# Side-chain substitutions in a nanobody designed against a GFA family protein

Target, a GFA family protein from Rhizobium rosettiformans (possibly a single domain of it): MTKLSELQGVRRLRGGCMCGAVAYEITDRFLYAMNCHCSKCRRTTGSAFKPIAGVAVEDFAVTAGSEALFRHGDPEGIHDMHCRTCGSLIYSWIAENGSVKVHVPMGTLSDPPSMKPSMHIFVGSKASWYEILDDLPQFEEFPD

Starting binder, a 112-residue nanobody (VHH): EVQLVESGGGLVQAGGSLRLSCVASGIISSDYALAWYRQPPGNERDWVATIFYKVGSYADSVKGRFTVSRDNAKNTLYLQMNSLEPEDTATYYCWDFDNAIWGQGTLVTVSS

Folding the sequences together gives this model.
Amino acid sequence: MTKLSELQGVRRLRGGCMCGAVAYEITDRFLYAMNCHCSKCRRTTGSAFKPIAGVAVEDFAVTAGSEALFRHGDPEGIHDMHCRTCGSLIYSWIAENGSVKVHVPMGTLSDPPSMKPSMHIFVGSKASWYEILDDLPQFEEFPD
Amino acid sequence: EVQLVESGGGLVQAGGSLRLSCVASGIISSDYALAWYRQPPGNERDWVATIFYKVGSYADSVKGRFTVSRDNAKNTLYLQMNSLEPEDTATYYCWDFDNAIWGQGTLVTVSS
């Protein structure tokens, strides 16, 4: 029996890696969108920050090329999934305290999301060569 | 088991204001995201605003006019809608990310 909450007309967004081996879909229903300036996010992307879309597991699915993914990190906790062919970061699995969130780097989306990044987090680790020029809220670590 | 009930909709003239409420019948986490969506007749549900902790995020079409907030002691999500336009006409739904449920909706009609 399908719950009424599962019969919603919220659109799906497509995304994938640079080489096309891995594709995914994500429901346009983000818990949050944020720019993370922590050093791990900078290193895993090679960028000044990682623009993250956070979704529930039910709102994310790899639609092609799951066999081309490779995992970096804790398989039962927090880990990153990359395309092993081109290196693109496809998603991060955030398993904490009995719940799971999926973080998608927003640069891999092919369709425009409704929610844009609305804050900067971990700006205490911001790259010294990058200047934030928008008026979004900035947090030294995480909002509370 | 948890249910969400929206209220505060109605007919208002362009330029007017309304305040919507979404009351949960069970406990909702203060650390989780809650959102407002709206559905014009015959269309998909469009994202309006989300509150995550105390940070509100807004669709471009409503930014500066709408404000989302929450009262955790009352398990209530609010949407303050100012400077309403006819294009804001829709059924407004709240969404609880933790329980993965929608409310039943409240109709807002903005007349020109």
């Amino acid at each position: 029996m399908t719950k009424l909450s599962e019969l919603q007309g919220v659109r799906r967004l497509r995304g994938g890696c640079m080489c096309g081996a891995v594709a995914y879909e994500i429901t346009d229903r983000f818990l949050y969108a944020m720019n993370c300036h922590c050093s791990k996010c900078r290193r895993t992307t090679g960028s000044a920050f990682k623009p993250i879309a956070g979704v529930a597991v039910e709102d994310f699915a790899v639609t092609a090329g799951s066999e081309a993914l490779f995992r970096h990190g804790d398989p039962e906790g927090i880990h990153d999934m990359h395309c092993r062919t081109c290196g693109s970061l496809i998603y991060s699995w955030i398993a904490e305290n009995g719940s799971v969130k999926v973080h998608v780097p927003m640069g891999t989306l092919s369709d425009p999301p409704s929610m844009k990044p609305s804050m900067h987090i971990f700006v205490g680790s911001k790259a010294s060569w990058y200047e934030i020029l928008d008026d979004l809220p900035q947090f030294e670590e995480f909002p509370d | 088991e948890v249910q969400l009930v929206e209220s505060g909709g109605g007919l208002v003239q362009a330029g007017g204001s309304l305040r919507l409420s979404c009351v949960a019948s069970g406990i909702i986490s203060s650390d989780y995201a809650l959102a407002w969506y709206r559905q014009p007749p015959g269309n998909e549900r469009d994202w309006v605003a989300t509150i995550f902790y105390k940070v509100g995020s807004y669709a471009d079409s409503v930014k500066g006019r709408f404000t989302v907030s929450r009262d955790n002691a009352k398990n209530t999500l609010y949407l303050q809608m100012n400077s309403l336009e006819p294009e804001d006409t829709a059924t407004y739904y709240c969404w609880d990310f933790d329980n993965a449920i929608w409310g039943q909706g409240t109709l807002v009609t903005v007349s020109s």

The site consists mostly of target loops, together with strand residues L31, Y32 and M119. In the starting model, the binder's CDR1 and CDR3 meet the target's R29 to L31 stretch, while CDR2 lies against Y32, M115, M119 and the C-terminal tail. The binder's framework reaches target Q8 to V10 and S114 to K116. Residues are numbered sequentially along each chain, without an antibody numbering scheme.

All structures and binding effects described here are predicted by computation, not measured at the bench.

## Step 1. Y32->S

With Y32->S in the binder's CDR1, computed binding goes up relative to the starting design. Neither the tyrosine nor the much smaller serine holds a steady contact with the target. Elsewhere, binder F52 gains contact with target P143, so any benefit is probably indirect, perhaps through the way neighboring loops settle. The variant becomes the running best.

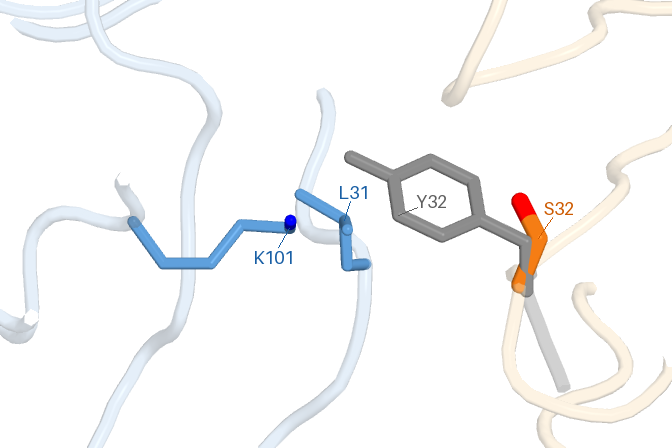
Binder Y32->S, with the old side chain in gray, the new one in orange and target L31 and K101 in blue. These views use one predicted model apiece and draw its polar contacts as dashes; some don't hold up in repeat predictions, and the text doesn't count them.

## Step 2. A33->I

The CDR1 substitution A33->I scores far below the running best. The alanine's methyl group rests against target L31, whereas the isoleucine variant cannot be placed reliably on the target. Isoleucine matches leucine in chemistry, but its branched bulk may not fit the space. A33 stays.

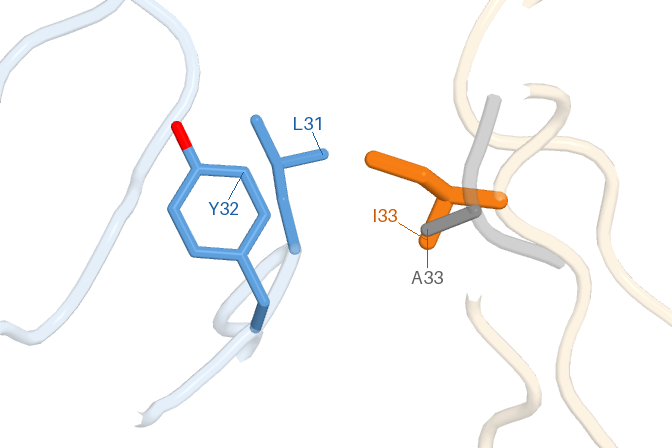
Binder A33->I beside target L31 and Y32.

## Step 3. A33->L

A33->L, at the same CDR1 position, gives a far poorer predicted binder. Leucine branches farther from the backbone than isoleucine, yet again no dependable complex emerges. This suggests that the gap beside target L31 limits size rather than one particular shape, and the alanine is kept.

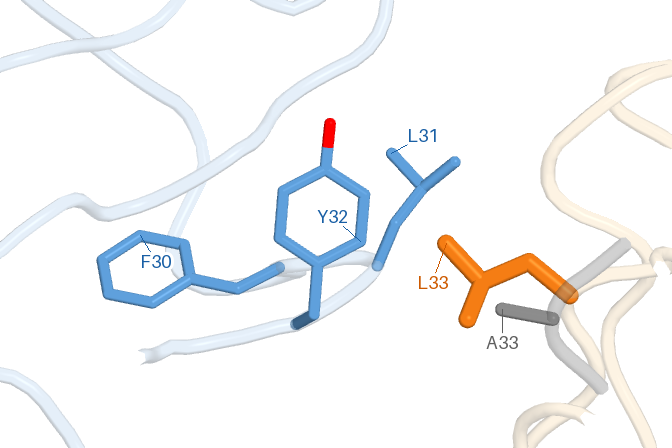
Binder A33->L, overlaid on the earlier design's pose, with target F30, L31 and Y32.

## Step 4. A33->I and V55->N

When A33->I in CDR1 is paired with V55->N in CDR2, computed binding goes down sharply. Binder V55 lies against target M119 and F139, a nonpolar surface that offers little to an asparagine amide. However, A33->I alone already leaves the binding mode uncertain, as it is here, so the effect of the asparagine is unknown. Neither substitution is retained.

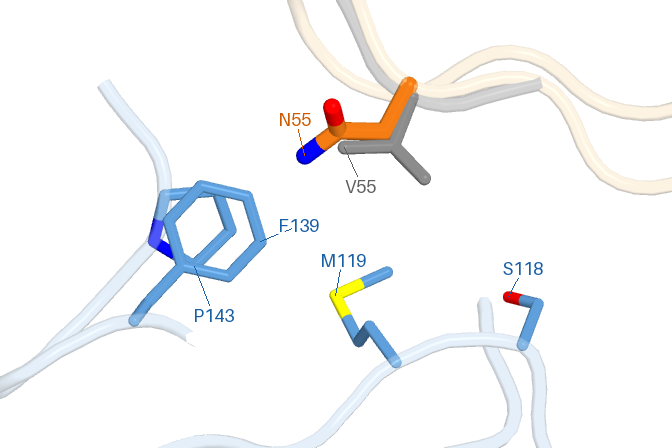
Binder V55->N, overlaid on the earlier design's pose, with target S118, M119, F139 and P143.

## Step 5. F52->R

F52->R in CDR2 puts the variant's score well below the running best. The phenylalanine ring sits among target Y32, M34, F142 and P143; with arginine, the model finds no convincing placement for the binder. A flexible, charged side chain is probably a poor match for this aromatic, largely nonpolar patch. F52 remains.

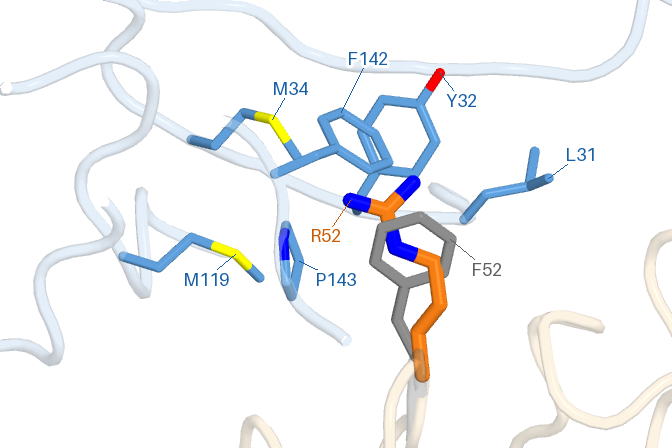
Binder F52->R, overlaid on the earlier design's pose, with target Y32, M34, F142 and P143.

## Step 6. F52->L and S57->A

Together, the CDR2 substitutions F52->L and S57->A make a much poorer predicted binder. Leucine stays hydrophobic but lacks the flat ring that meets target Y32 and F142. Binder S57 touches target M115 and hydrogen-bonds to S118, and alanine removes its hydroxyl. Either loss could explain why the complex is no longer modelled reliably. Both substitutions are dropped.

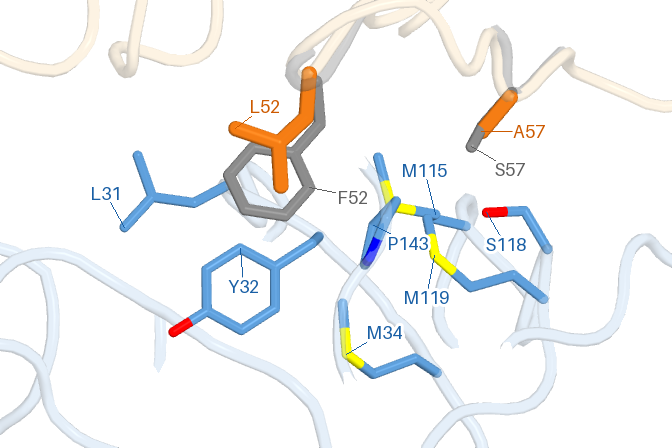
Binder F52->L and S57->A near target Y32, M34, M115, S118 and P143.

## Step 7. F97->D and A100->R

With F97->D and A100->R in CDR3, the design scores above the running best. Binder F97 lies along target R29, F30 and L31; the aspartate keeps only L31 and sits near the like charge of target D59. Binder A100 only grazes target E58, while the longer arginine forms a salt bridge with D59, though it also approaches the positive R29. Binder F52 loses its contact with target P143.

The salt bridge may outweigh the lost packing and the repulsions, but neither substitution is tested alone. Both carry forward in the new running best.

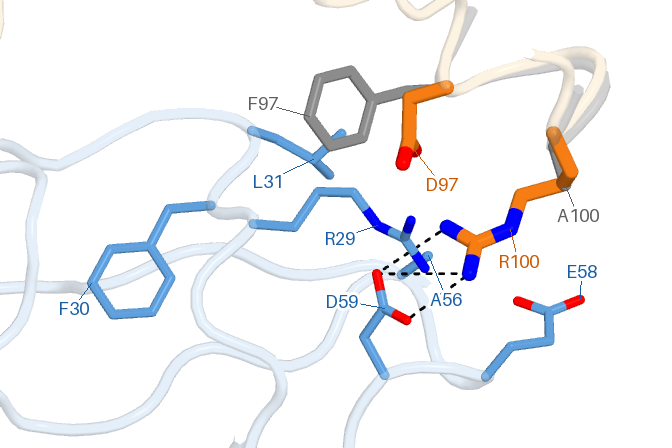
Binder F97->D and A100->R among target R29, F30, L31, E58 and D59.

## Step 8. S32->Y and F52->Y

Computed binding goes down when S32->Y in CDR1 is combined with F52->Y in CDR2. The restored tyrosine at binder position 32 brushes target L31, S99 and K101, where serine makes no steady contact. Binder Y52 keeps the phenylalanine's contacts with target Y32 and F142 and adds M119. The contacts do not explain the decline. Undoing step 1 is a plausible cause, although the pair cannot be separated here. The running best is unchanged.

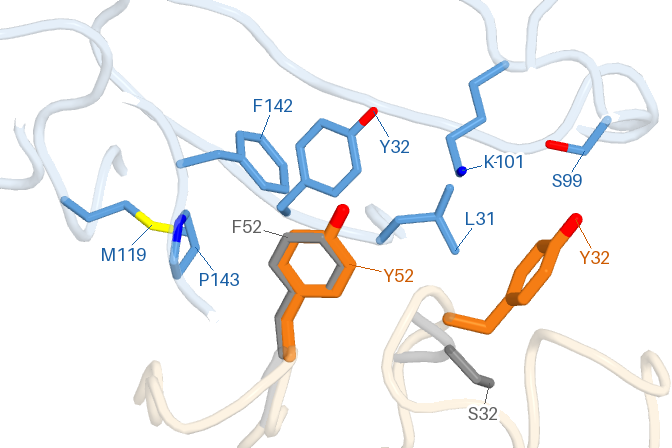
Binder S32->Y and F52->Y with target L31, Y32, S99, K101, M119 and F142.

## Step 9. F52->Q and S57->A

The CDR2 pair F52->Q and S57->A scores far below the running best. Glutamine replaces the ring against target Y32 and F142 with a polar amide, and alanine again removes the hydroxyl available to target S118. No trustworthy complex results. As in step 6, either substitution could be responsible, and neither is kept.

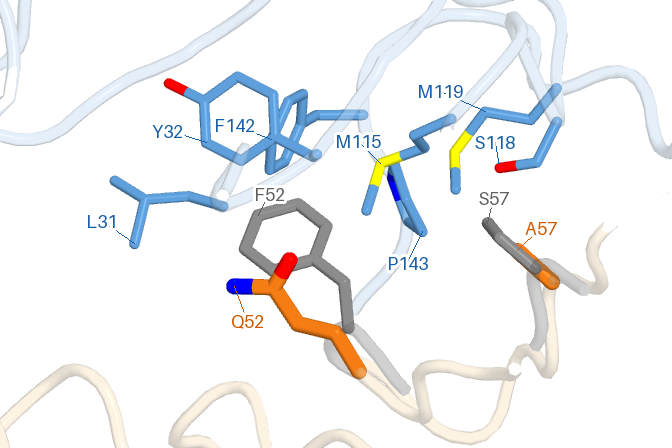
Binder F52->Q and S57->A near target Y32, M115, S118 and F142.

## Step 10. W95->Q and R100->Y

W95->Q and R100->Y, both in CDR3, yield a far poorer predicted binder. The tryptophan lies against target R29, an arrangement that can pair an aromatic face with a positive charge, whereas glutamine makes only glancing contact. Binder Y100 does settle against R29, but the salt bridge to target D59 is gone.

Binder F52 gains target M119, and binder D97 is no longer close to D59. These changes apparently do not offset the loss of the tryptophan, the salt bridge or both. W95 and R100 stay.

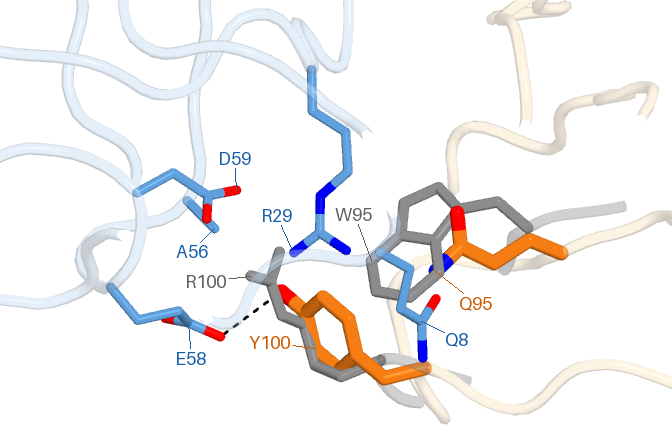
Binder W95->Q and R100->Y with target R29, E58 and D59.

## Step 11. Y53->N and S57->K

After Y53->N and S57->K in CDR2, computed binding goes down steeply. Binder Y53 rests on target F142 and D144, which the shorter asparagine may not reach. Lysine at 57 puts a long, charged chain where serine fits against target M115 and S118. The variant's position on the target is uncertain, so these explanations remain conjecture. Both substitutions are discarded.

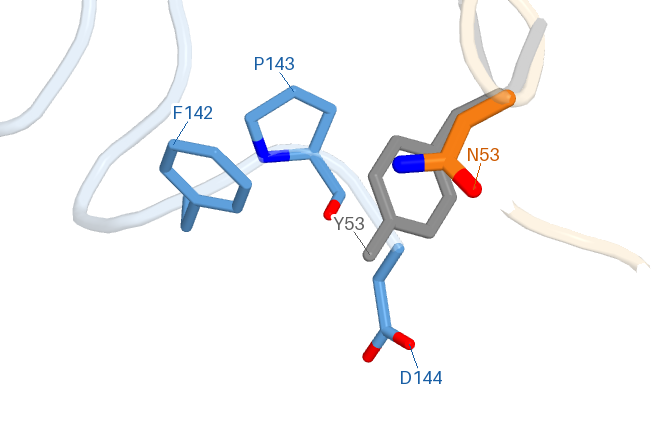
Binder Y53->N, overlaid on the earlier design's pose, with target F142, P143 and D144.

## Step 12. F52->S and R100->F

A variant carrying F52->S in CDR2 and R100->F in CDR3 scores far below the running best. Serine is too small to replace the ring against target Y32 and F142, and phenylalanine cannot form a salt bridge with target D59. The model gives no reliable binding mode, and the loss cannot be assigned to either site. Neither substitution carries forward.

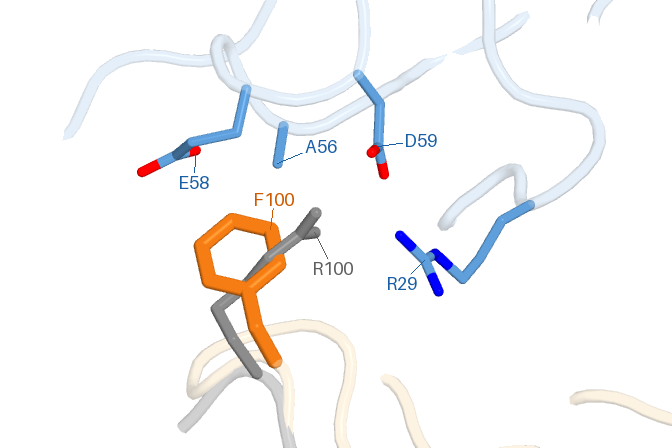
Binder R100->F, overlaid on the earlier design's pose, with target R29, E58 and D59.

## Step 13. Y53->F and V55->L

Y53->F and V55->L in CDR2 produce a much poorer predicted binder. Without its hydroxyl, the ring at 53 keeps target D144 but loses F142. Leucine at 55 retains target M119 and F139 and adds P143, while binder S57 loses contact with target M115. The larger leucine may displace the loop, or the hydroxyl may matter; these modest contact changes do not settle the cause. The running best stands.

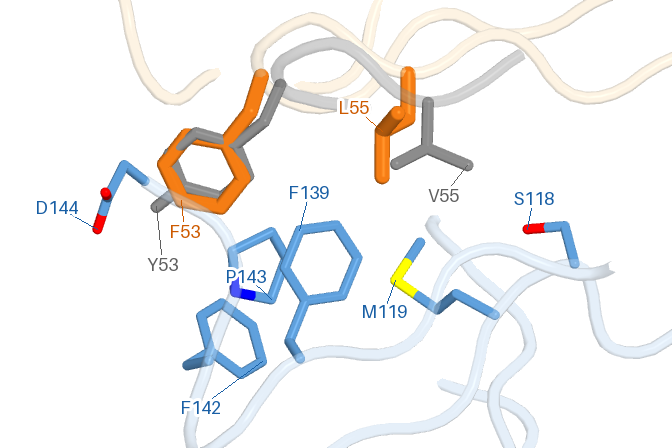
Binder Y53->F and V55->L against target M119, F139, F142, P143 and D144.

## Step 14. F52->Y and Y53->K

With F52->Y and Y53->K in CDR2, computed binding goes up. Binder Y52 preserves the ring contacts with target Y32 and F142. Lysine at 53 gives up F142 but stays against target D144. Its positive charge may suit that acidic terminal residue, although no salt bridge is modelled.

F52->Y also appears in the lower-scoring variant of step 8, so its own contribution remains unclear. Both substitutions enter the new running best.

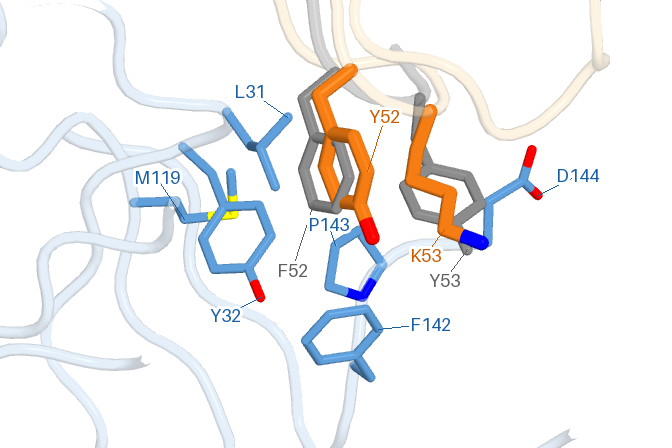
Binder F52->Y and Y53->K with target Y32, F142, P143 and D144.

## Step 15. S57->T and R100->K

S57->T in CDR2 with R100->K in CDR3 scores far below the running best. Threonine keeps the contact with target M115 and the hydrogen bond to S118, and also presses against S118. In the running best, binder R100 forms salt bridges with target E6 and D59 while lying near R29; lysine pairs with E58 instead.

Arginine's broad guanidinium group may span the acidic residues in a way lysine cannot, though crowding by threonine's extra methyl group is also possible. Neither substitution is adopted.

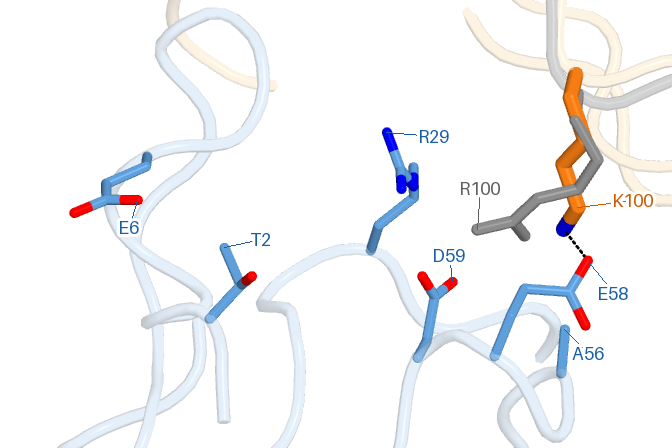
Binder S57->T and R100->K is shown at position 100 only, with target E6, R29, E58 and D59.

## What the predictions favor for this target

The best design overall comes from step 14 and carries Y32->S, F52->Y, Y53->K, F97->D and A100->R. It is a far better predicted binder than the starting design, and its interface is modelled with confidence.

Final sequence: EVQLVESGGGLVQAGGSLRLSCVASGIISSDSALAWYRQPPGNERDWVATIYKKVGSYADSVKGRFTVSRDNAKNTLYLQMNSLEPEDTATYYCWDDDNRIWGQGTLVTVSS

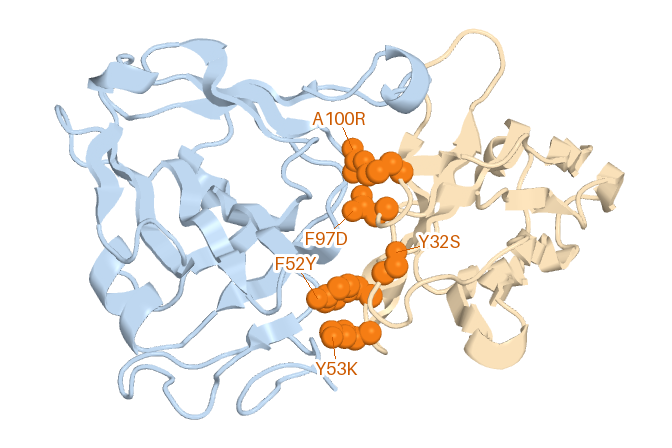
The final complex, with the target in pale blue, the binder in pale orange and side chains that differ from the start as orange spheres.

In CDR1, the predictions favor a small alanine at binder position 33 against target L31, and serine over tyrosine at 32. In CDR2, they favor an aromatic ring at 52 against target Y32 and F142, and accommodate lysine at 53 beside D144. They also favor retaining binder V55 against target M119 and F139, and binder S57 hydrogen-bonded to target S118.

In CDR3, the favored arrangement has binder W95 against target R29 and, alongside binder D97, an arginine at 100 reaching target E6 and D59. The evidence for positions 53, 55, 57, 95, 97 and 100 comes only from paired substitutions. The framework is untested but supplies further contacts: binder R45 with target Q8 and G9, binder W47 with target S114 and M115, and a salt bridge from binder D60 to target K116.

The predictions argue most directly against bulk at binder position 33 and arginine at 52. Other nonaromatic residues at 52, and replacements for V55, S57, W95 or R100, appear only in much lower-scoring pairs, so even conservative changes there call for caution.